Reading a nanobody interface on a plasmid stabilization protein

One lysine near the start of the target chain gives this site its character. It is a positive charge beside a greasy patch, and across the site two neighbouring aspartates supply the opposite charge. What should a binder place against each? The target is a plasmid stabilization protein from Saganbacteria, and the sequence shown may be only one domain of it. The binder is a nanobody, which reaches its target mainly through three loops, CDR1, CDR2 and CDR3.

Target sequence: MIYFFKPSFKRLFKKLQALKRDQVLEAIEALKIVLESKKSIEGLGLKLLSNNIWEIRSSLKDRIIFTFDDEIITFVLVGNHDEVKRYLKNL
Starting design: QVQLQESGGGLVQAGGSLRLSCAASGSVLSDDLMGWYRQAPGKQREFVAISFEDEINYAGSVKGRFTISRDNAKNTVYLQMNSLEPEDTAVYYCNVRTDFRNYWGQGTQVTVSA

In silico complex, binder last:
């Protein structure tokens, strides 16, 4: 697996409060475990949105949007439900 | 919309070199991923190399022998293949990944004879 972080993700991540940034990092590490070892992790909320577009939860309110195919993982967005919905609506 | 055209494939003896090119038409940004995959007959398509901004990644089997480079002014990605081995024989595909879209070329055949 090769992991990439788009500038959009980095910008949104840097705007988060420190606690939320830690939660995002924990969710990404949990995702890596799931993808590489097939170990199930509760509360991750791994969900296929469309084609190769996936979501995980970093908290009750926050989501991480990434693409996954051909062993390439690209993190594109992070934010709450309304923020993520607004970004995806413009696709 | 991105259209990709590979070139530079062919037949070469083991130990030889080839340089592949892939011209992209349409809207490609400097932070889009550009790379190369390959597929040998009867095998799954496998990663070869990818370029993203100043990050470069290679498959372990080609590291040190292949070099990816990118000319953003020409919307072109290159794969310099040195010290070619018969196991490198495959169709080589150019790949561009935008935020949510994944584009592939038609492929170019590379054949390495013993």
């Amino acid at each position: 697996m090769i992991y990439f972080f788009k500038p959009s993700f980095k910008r949104l991540f840097k705007k988060l409060q420190a606690l939320k940034r830690d939660q995002v990092l924990e969710a990404i590490e949990a995702l890596k475990i799931v993808l590489e070892s097939k170990k199930s992790i509760e509360g991750l909320g791994l969900k296929l949105l469309s084609n190769n577009i996936w979501e995980i939860r970093s908290s009750l309110k926050d989501r991480i949007i990434f693409t996954f195919d051909d062993e390439i993982i690209t993190f594109v967005l992070v934010g709450n439900h309304d923020e993520v919905k607004r970004y995806l609506k413009n696709l | 919309q991105v259209q990709l055209q590979e070139s530079g494939g062919g037949l070469v003896q083991a130990g030889g070199s080839l340089r592949l090119s892939c011209a992209a038409s349409g809207s490609v940004l400097s932070d889009d991923l550009m790379g190369w995959y390959r597929q040998a007959p009867g095998k799954q398509r496998e990663f070869v190399a990818i370029s993203f901004e100043d990050e470069i990644n290679y498959a372990g089997s080609v590291k040190g022998r292949f070099t990816i480079s990118r000319d953003n002014a020409k919307n072109t990605v290159y794969l310099q293949m040195n010290s070619l081995e018969p196991e490198d024989t495959a169709v080589y595909y150019c790949n561009v990944r935008t935020d949510f879209r994944n584009y592939w070329g038609q492929g170019t055949q590379v054949t390495v004879s013993a």

Numbering simply runs along each chain, not by an antibody scheme. The lysine is Lys6, the greasy patch includes Phe4 and Phe5, and the aspartates are Asp69 and Asp70. In the starting model, the binder's Asp31, Asp32 and Asp99 gather around Lys6, Phe52 covers the patch, and Arg97 and Asn102 face the aspartates. Every structure and every verdict on binding here comes from computation, not from an experiment.

Each round tests a change on the template, meaning the best design so far. The starting design is the first template.

1. Problem: Asp32, in CDR1, forms a salt bridge with the target's Lys6. What does the substitution Asp32 to Glu do, keeping the charge but lengthening the side chain? Solution: It brings a predicted loss, so the template stands. Glu32 still pairs with Lys6, while the binder's Tyr37 loses its hydrogen bond to the backbone of Asp70. The contacts do not clearly explain the result, though the extra length may suit this spot less well.

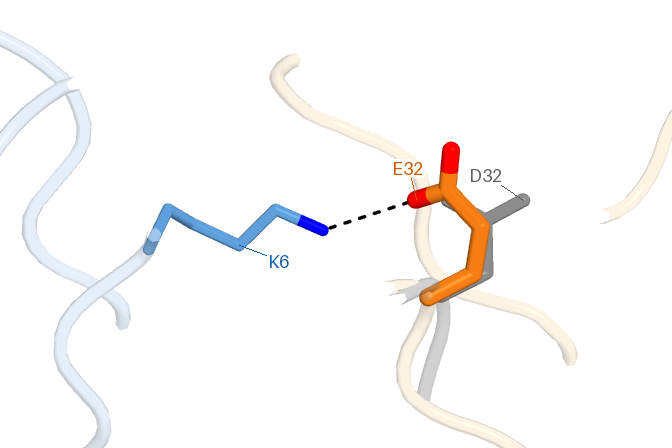
The substitution Asp32 to Glu beside the target's Lys6, with the old side chain in gray, the new one in orange and the target in blue. The close-ups each come from a single predicted structure, whose polar contacts are dashed; the discussion ignores those that don't recur across predictions.

2. Problem: Asn102, in CDR3, hydrogen-bonds to the target's Asp69. Would a positive charge serve better here, through Asn102 to Lys? Solution: The prediction hardly moves, and the template is kept. Lys102 forms salt bridges with both Asp69 and Asp70. Perhaps the new attraction does no more than replace what the neutral asparagine already provides.

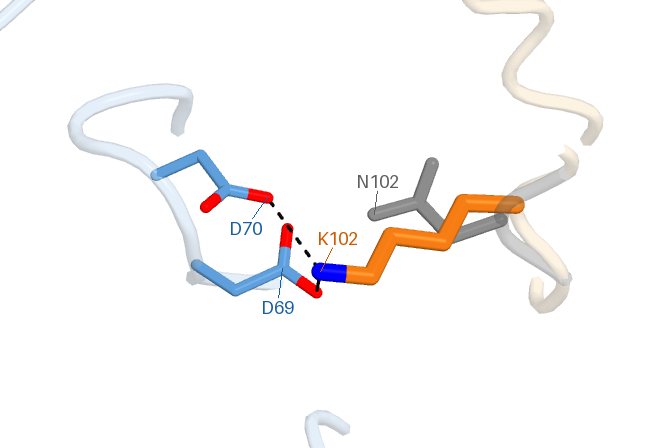
The substitution Asn102 to Lys near the target's Asp69 and Asp70.

3. Problem: Asp99, in CDR3, does two jobs, forming a salt bridge with the target's Lys6 and resting against Val76. What follows from Asp99 to Trp? Solution: A large predicted loss, and the template remains. The model no longer places the binder with confidence, so no new contacts can be read. Tryptophan is far bulkier and has no negative charge to offer Lys6, which may be the trouble.

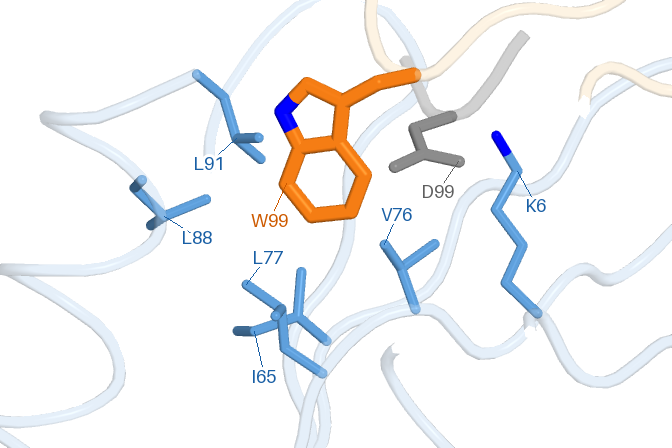
The substitution Asp99 to Trp, shown with the target's Lys6, Val76 and nearby nonpolar residues.

4. Problem: Phe52, in CDR2, lies against the target's Phe4, Phe5 and Lys6. Could an acid work in its place, given the lysine nearby? The substitution is Phe52 to Asp. Solution: This is a much poorer predicted binder, and it is set aside. Asp52 only grazes Phe4 and Phe5 and makes no salt bridge with Lys6. A small charged group is probably a bad match for two aromatic rings.

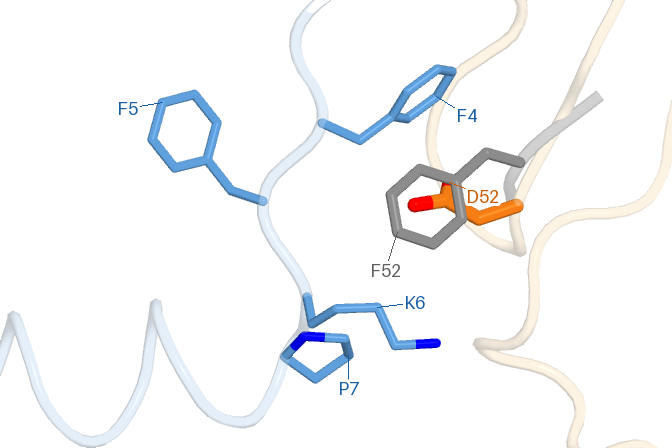
The substitution Phe52 to Asp over the target's Phe4, Phe5, Lys6 and Pro7.

5. Problem: Ile50, at the start of CDR2, packs against the target's Phe4. Does Ile50 to Leu, equal in size and just as greasy, make any difference? Solution: It does, as a predicted loss, and the template holds. Leu50 still packs on Phe4, but the binder's Asn57 loses its contact with Ile2, and Tyr37 and Trp104 lose contacts with Asp70. The two side chains branch differently, so shape may matter here.

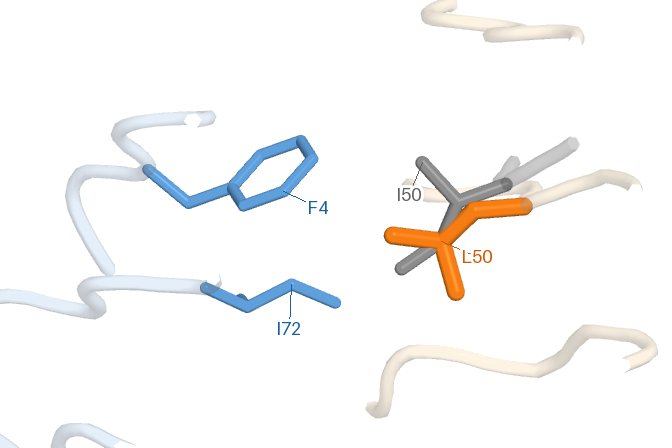
The substitution Ile50 to Leu facing the target's Phe4 and Ile72.

6. Problem: Glu53, in CDR2, sits at the edge of the interface, with only slight contact to the target's Pro7 and Lys10. What happens when the charge goes, in Glu53 to Leu? Solution: The variant is a better predicted binder and becomes the new template. The contacts say little about why, since Leu53 touches Pro7 only lightly and the Tyr37 hydrogen bond to Asp70 disappears. A nonpolar side chain may simply sit more comfortably beside proline.

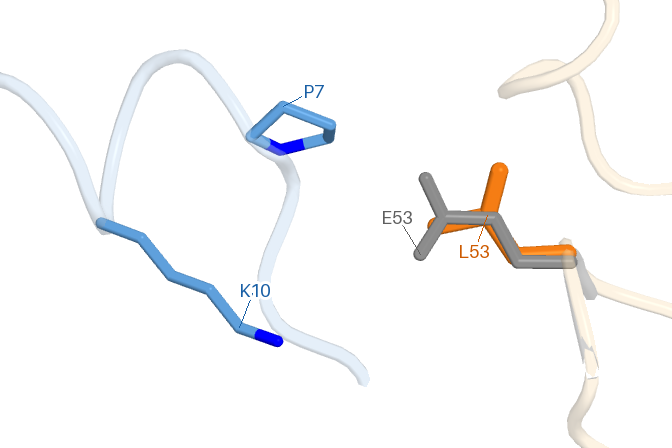
The substitution Glu53 to Leu near the target's Pro7 and Lys10.

7. Problem: Two CDR3 residues now change together, Arg97 to Lys and Asp99 to Asn. In the template, Arg97 forms a salt bridge with the target's Asp70 and packs on Ile72, while Asp99 pairs with Lys6 and packs on Val76. Can the site accept both? Solution: Yes, with a predicted gain, and both substitutions are carried forward. Lys97 keeps the salt bridge and the packing on Ile72 and also rests on Asp69. Asn99 stays on Val76 and trades its salt bridge for a hydrogen bond to Lys6. The binder's Asp31 now pairs with Lys6 as well, which may make up for the lost charge, but this round cannot divide the credit.

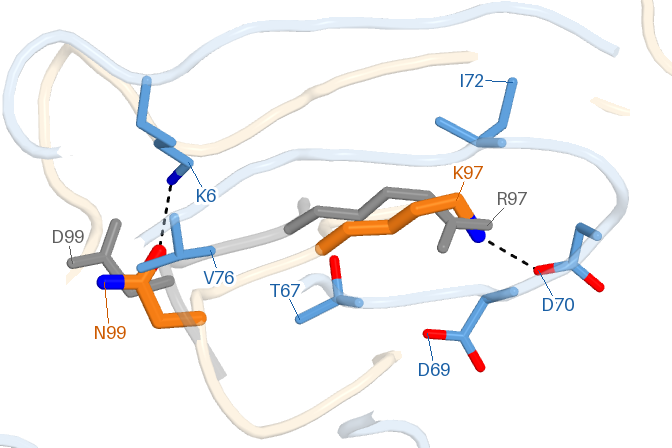
The substitutions Arg97 to Lys and Asp99 to Asn, with the target's Lys6, Asp69, Asp70, Ile72 and Val76 among the residues drawn.

8. Problem: Return to Phe52, still packed on the target's Phe4, Phe5 and Lys6. Would Phe52 to Tyr, the same ring with a hydroxyl added, improve on it? Solution: It is a poorer predicted binder, and the template is unchanged. Tyr52 keeps all the packing and even gains a hydrogen bond to the backbone of Phe5. Yet the binder's Asp31 loses its salt bridge with Lys6, and Leu53 leaves Pro7. The added polar group possibly costs more in this greasy setting than its new bond returns.

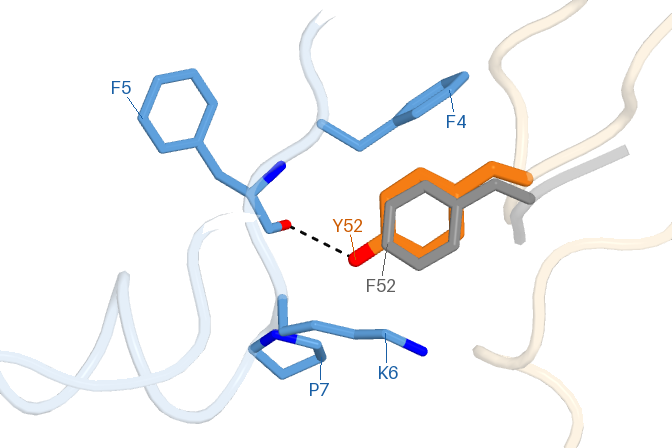
The substitution Phe52 to Tyr over the target's Phe4, Phe5, Lys6 and Pro7.

9. Problem: The same phenylalanine, with the same three target neighbours, can be given a smaller and more polar ring. What does Phe52 to His do? Solution: Again there is a predicted loss, and the template stays. His52 keeps its packing on Phe4 but gives up Phe5 and Lys6. Being aromatic is apparently not enough, and the ring's polarity may count against it.

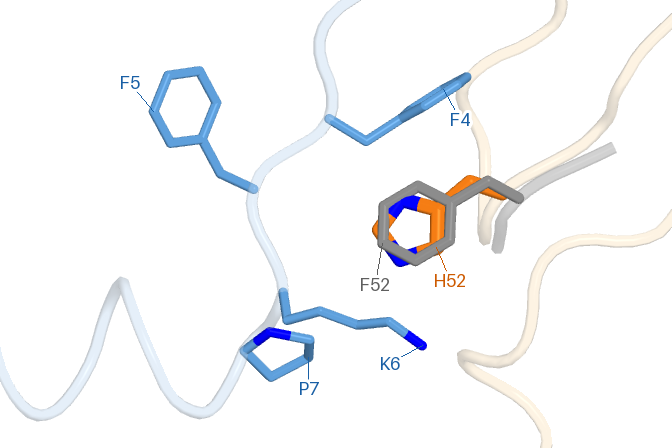
The substitution Phe52 to His over the target's Phe4, Phe5, Lys6 and Pro7.

10. Problem: Asn102 in the present template packs on the target's Asp69 and hydrogen-bonds to Asp70. Can Asn102 to Gln, with the same amide on a longer arm, do the same work? Solution: No, the predicted loss is large, and the substitution is dropped. Gln102 still packs on Asp69, but the hydrogen bond is gone, as is the salt bridge between the binder's Asp31 and Lys6. The likely reason is that the longer side chain places its polar end less favourably.

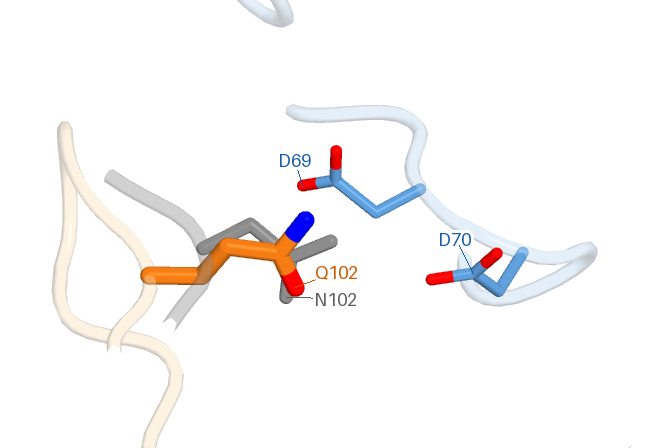
The substitution Asn102 to Gln near the target's Asp69 and Asp70.

11. Problem: Asp31, in CDR1, holds the target's Lys6 by a salt bridge and a backbone hydrogen bond, and also packs on Lys6 and Pro7. Could a greasy residue make more of the proline, through Asp31 to Ile? Solution: The variant is a far poorer predicted binder, and the template survives. The model offers no dependable placement, so its contacts cannot be described. Isoleucine cannot pair with a lysine's charge, which probably matters here.

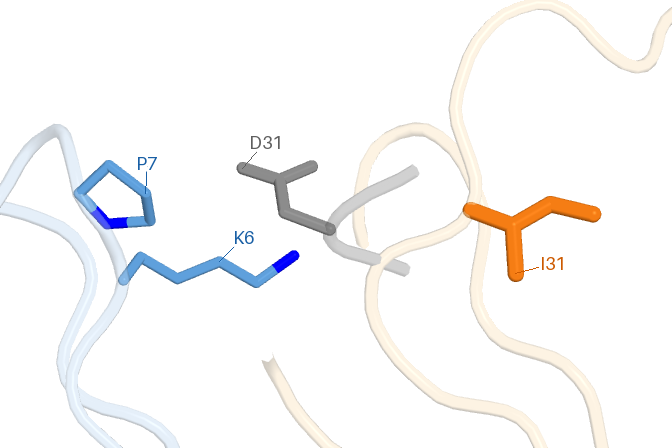
The substitution Asp31 to Ile, laid onto the template's pose beside the target's Lys6 and Pro7.

12. Problem: Is it the charge of Asp31 that counts, or only its size and polarity? Asp31 to Asn is a close test, since it removes the charge that pairs with the target's Lys6 and changes little else. Solution: There is another large predicted loss, and the aspartate stays. Asn31 keeps the backbone hydrogen bond to Lys6 and the packing on Pro7, but the salt bridge is gone and the whole pose shifts. This suggests that the negative charge itself is valuable.

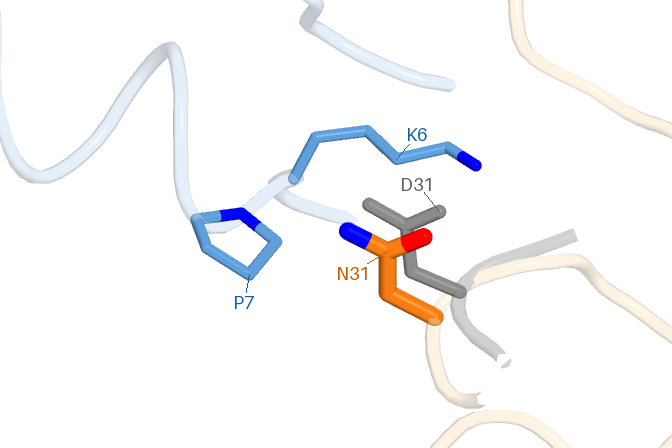
The substitution Asp31 to Asn beside the target's Lys6 and Pro7.

13. Problem: Leu53 packs on the target's Pro7, and Asn99 hydrogen-bonds to Lys6 while resting on Val76. What becomes of the pair Leu53 to Ile and Asn99 to Met? Solution: It is a much poorer predicted binder, and neither change is kept. No trustworthy pose emerges. Methionine cannot replace the hydrogen bond to Lys6, a plausible weakness, but the two substitutions came together and the blame cannot be assigned.

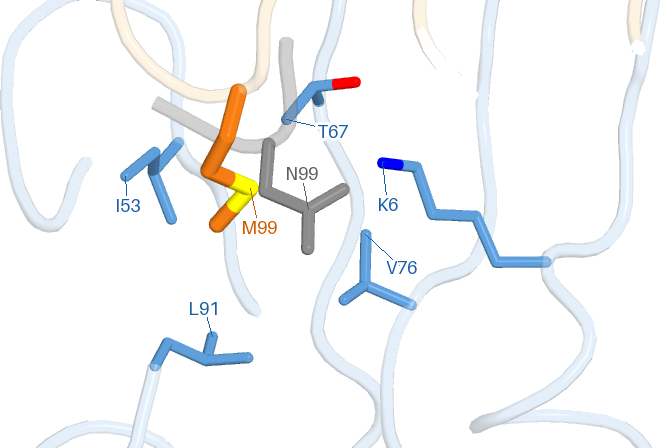
The substitution Asn99 to Met from this pair, with the target's Lys6, Ile53 and Val76 among the residues drawn.

14. Problem: Lys97 packs on the target's Asp69 and Ile72 and forms a salt bridge with Asp70. With Asn99 left in place, does Lys97 to Arg help or hurt? Solution: It hurts, a predicted loss, and lysine remains. Arg97 pairs with both Asp69 and Asp70 and still packs on Ile72, yet the binder's Asp31 loses its salt bridge with Lys6 and Ile50 leaves Ile72. Arginine's larger head group may fit less well, and more salt bridges at one position do not ensure a better prediction.

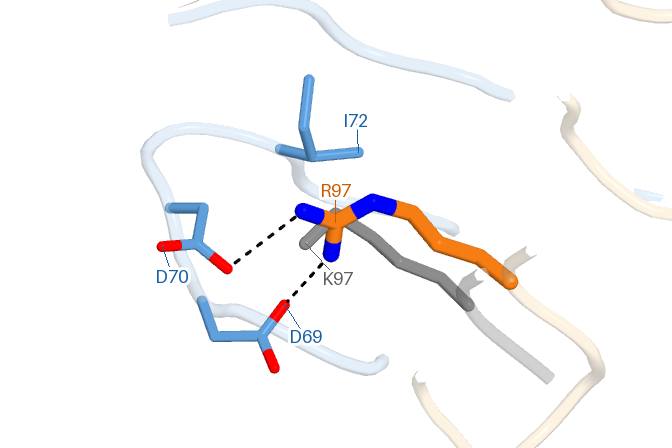
The substitution Lys97 to Arg near the target's Asp69, Asp70 and Ile72.

15. Problem: Asp32 forms a salt bridge with the target's Lys6, and Asn102 packs on Asp69 and hydrogen-bonds to Asp70. What if both give way to rings, Asp32 to Trp and Asn102 to His? Solution: The predicted loss is large, and the template is retained. Once more the model gives no reliable pose. Losing the negative charge facing Lys6 is one likely cause, but the pair does not show which substitution does the harm.

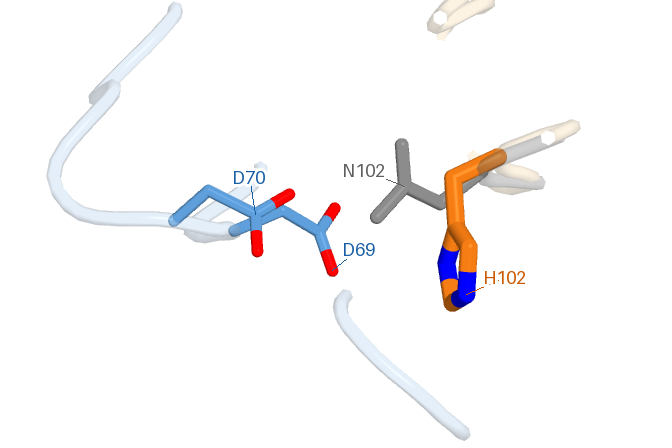
The substitution Asn102 to His from this pair, laid onto the template's pose near the target's Asp69 and Asp70.

16. Problem: Phe100, in CDR3, packs on the target's Ile53 and Leu91. What does trimming it to a stub, Phe100 to Ala, do? Solution: The result is a better predicted binder, and Ala100 enters the template. The small side chain only brushes Asn51, Asn52 and Ile53. The contacts do not explain the gain, since packing is lost and nothing visible replaces it.

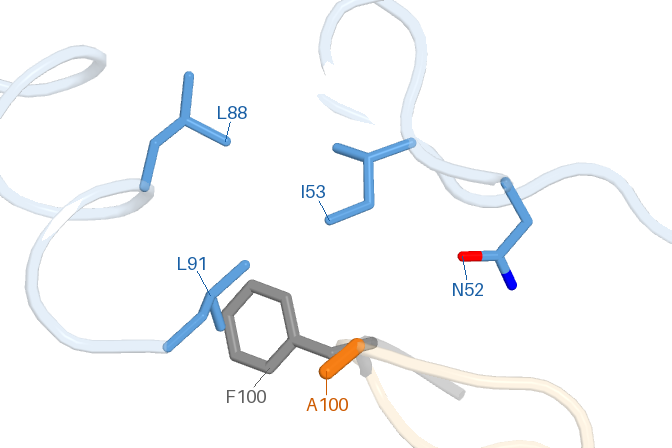
The substitution Phe100 to Ala near the target's Asn52, Ile53, Leu88 and Leu91.

The last template is the best design overall. It carries Glu53 to Leu, Arg97 to Lys, Asp99 to Asn and Phe100 to Ala, and its predicted gain over the starting design is large.

Final design: QVQLQESGGGLVQAGGSLRLSCAASGSVLSDDLMGWYRQAPGKQREFVAISFLDEINYAGSVKGRFTISRDNAKNTVYLQMNSLEPEDTAVYYCNVKTNARNYWGQGTQVTVSA

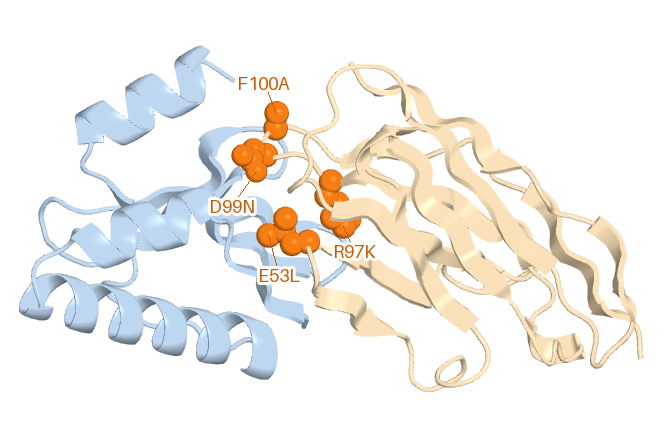
The whole final complex, with the target in pale blue, the binder in pale orange and the side chains that differ from the start as orange spheres.

What this target wants from a binder

The predictions favor negative charge around the target's Lys6. Asp31 is the clearest case, since both Ile and Asn bring large predicted losses. Asp32 is preferred to Glu, while Trp there was tried only alongside another change. Position 99 appears to want a polar residue: Asn sits in the best design, though its own share of the gain is unknown, and Trp does badly.

Against Phe4 and Phe5, the predictions favor Phe at position 52 over Tyr, His or Asp, and Ile at position 50 over Leu. Leu at position 53, near Pro7, is favored over Glu.

Facing Asp69 and Asp70, Lys97 is favored over Arg when Asn99 is present. Asn102 is a sound choice: Lys was level with it in the starting design, and Gln was much poorer. At position 100, Ala is favored over Phe, for reasons the contacts leave open.

What should be avoided? Chiefly, removing the charge at position 31, putting polar or charged groups over the phenylalanines, and assuming that an added bond or a larger side chain must help.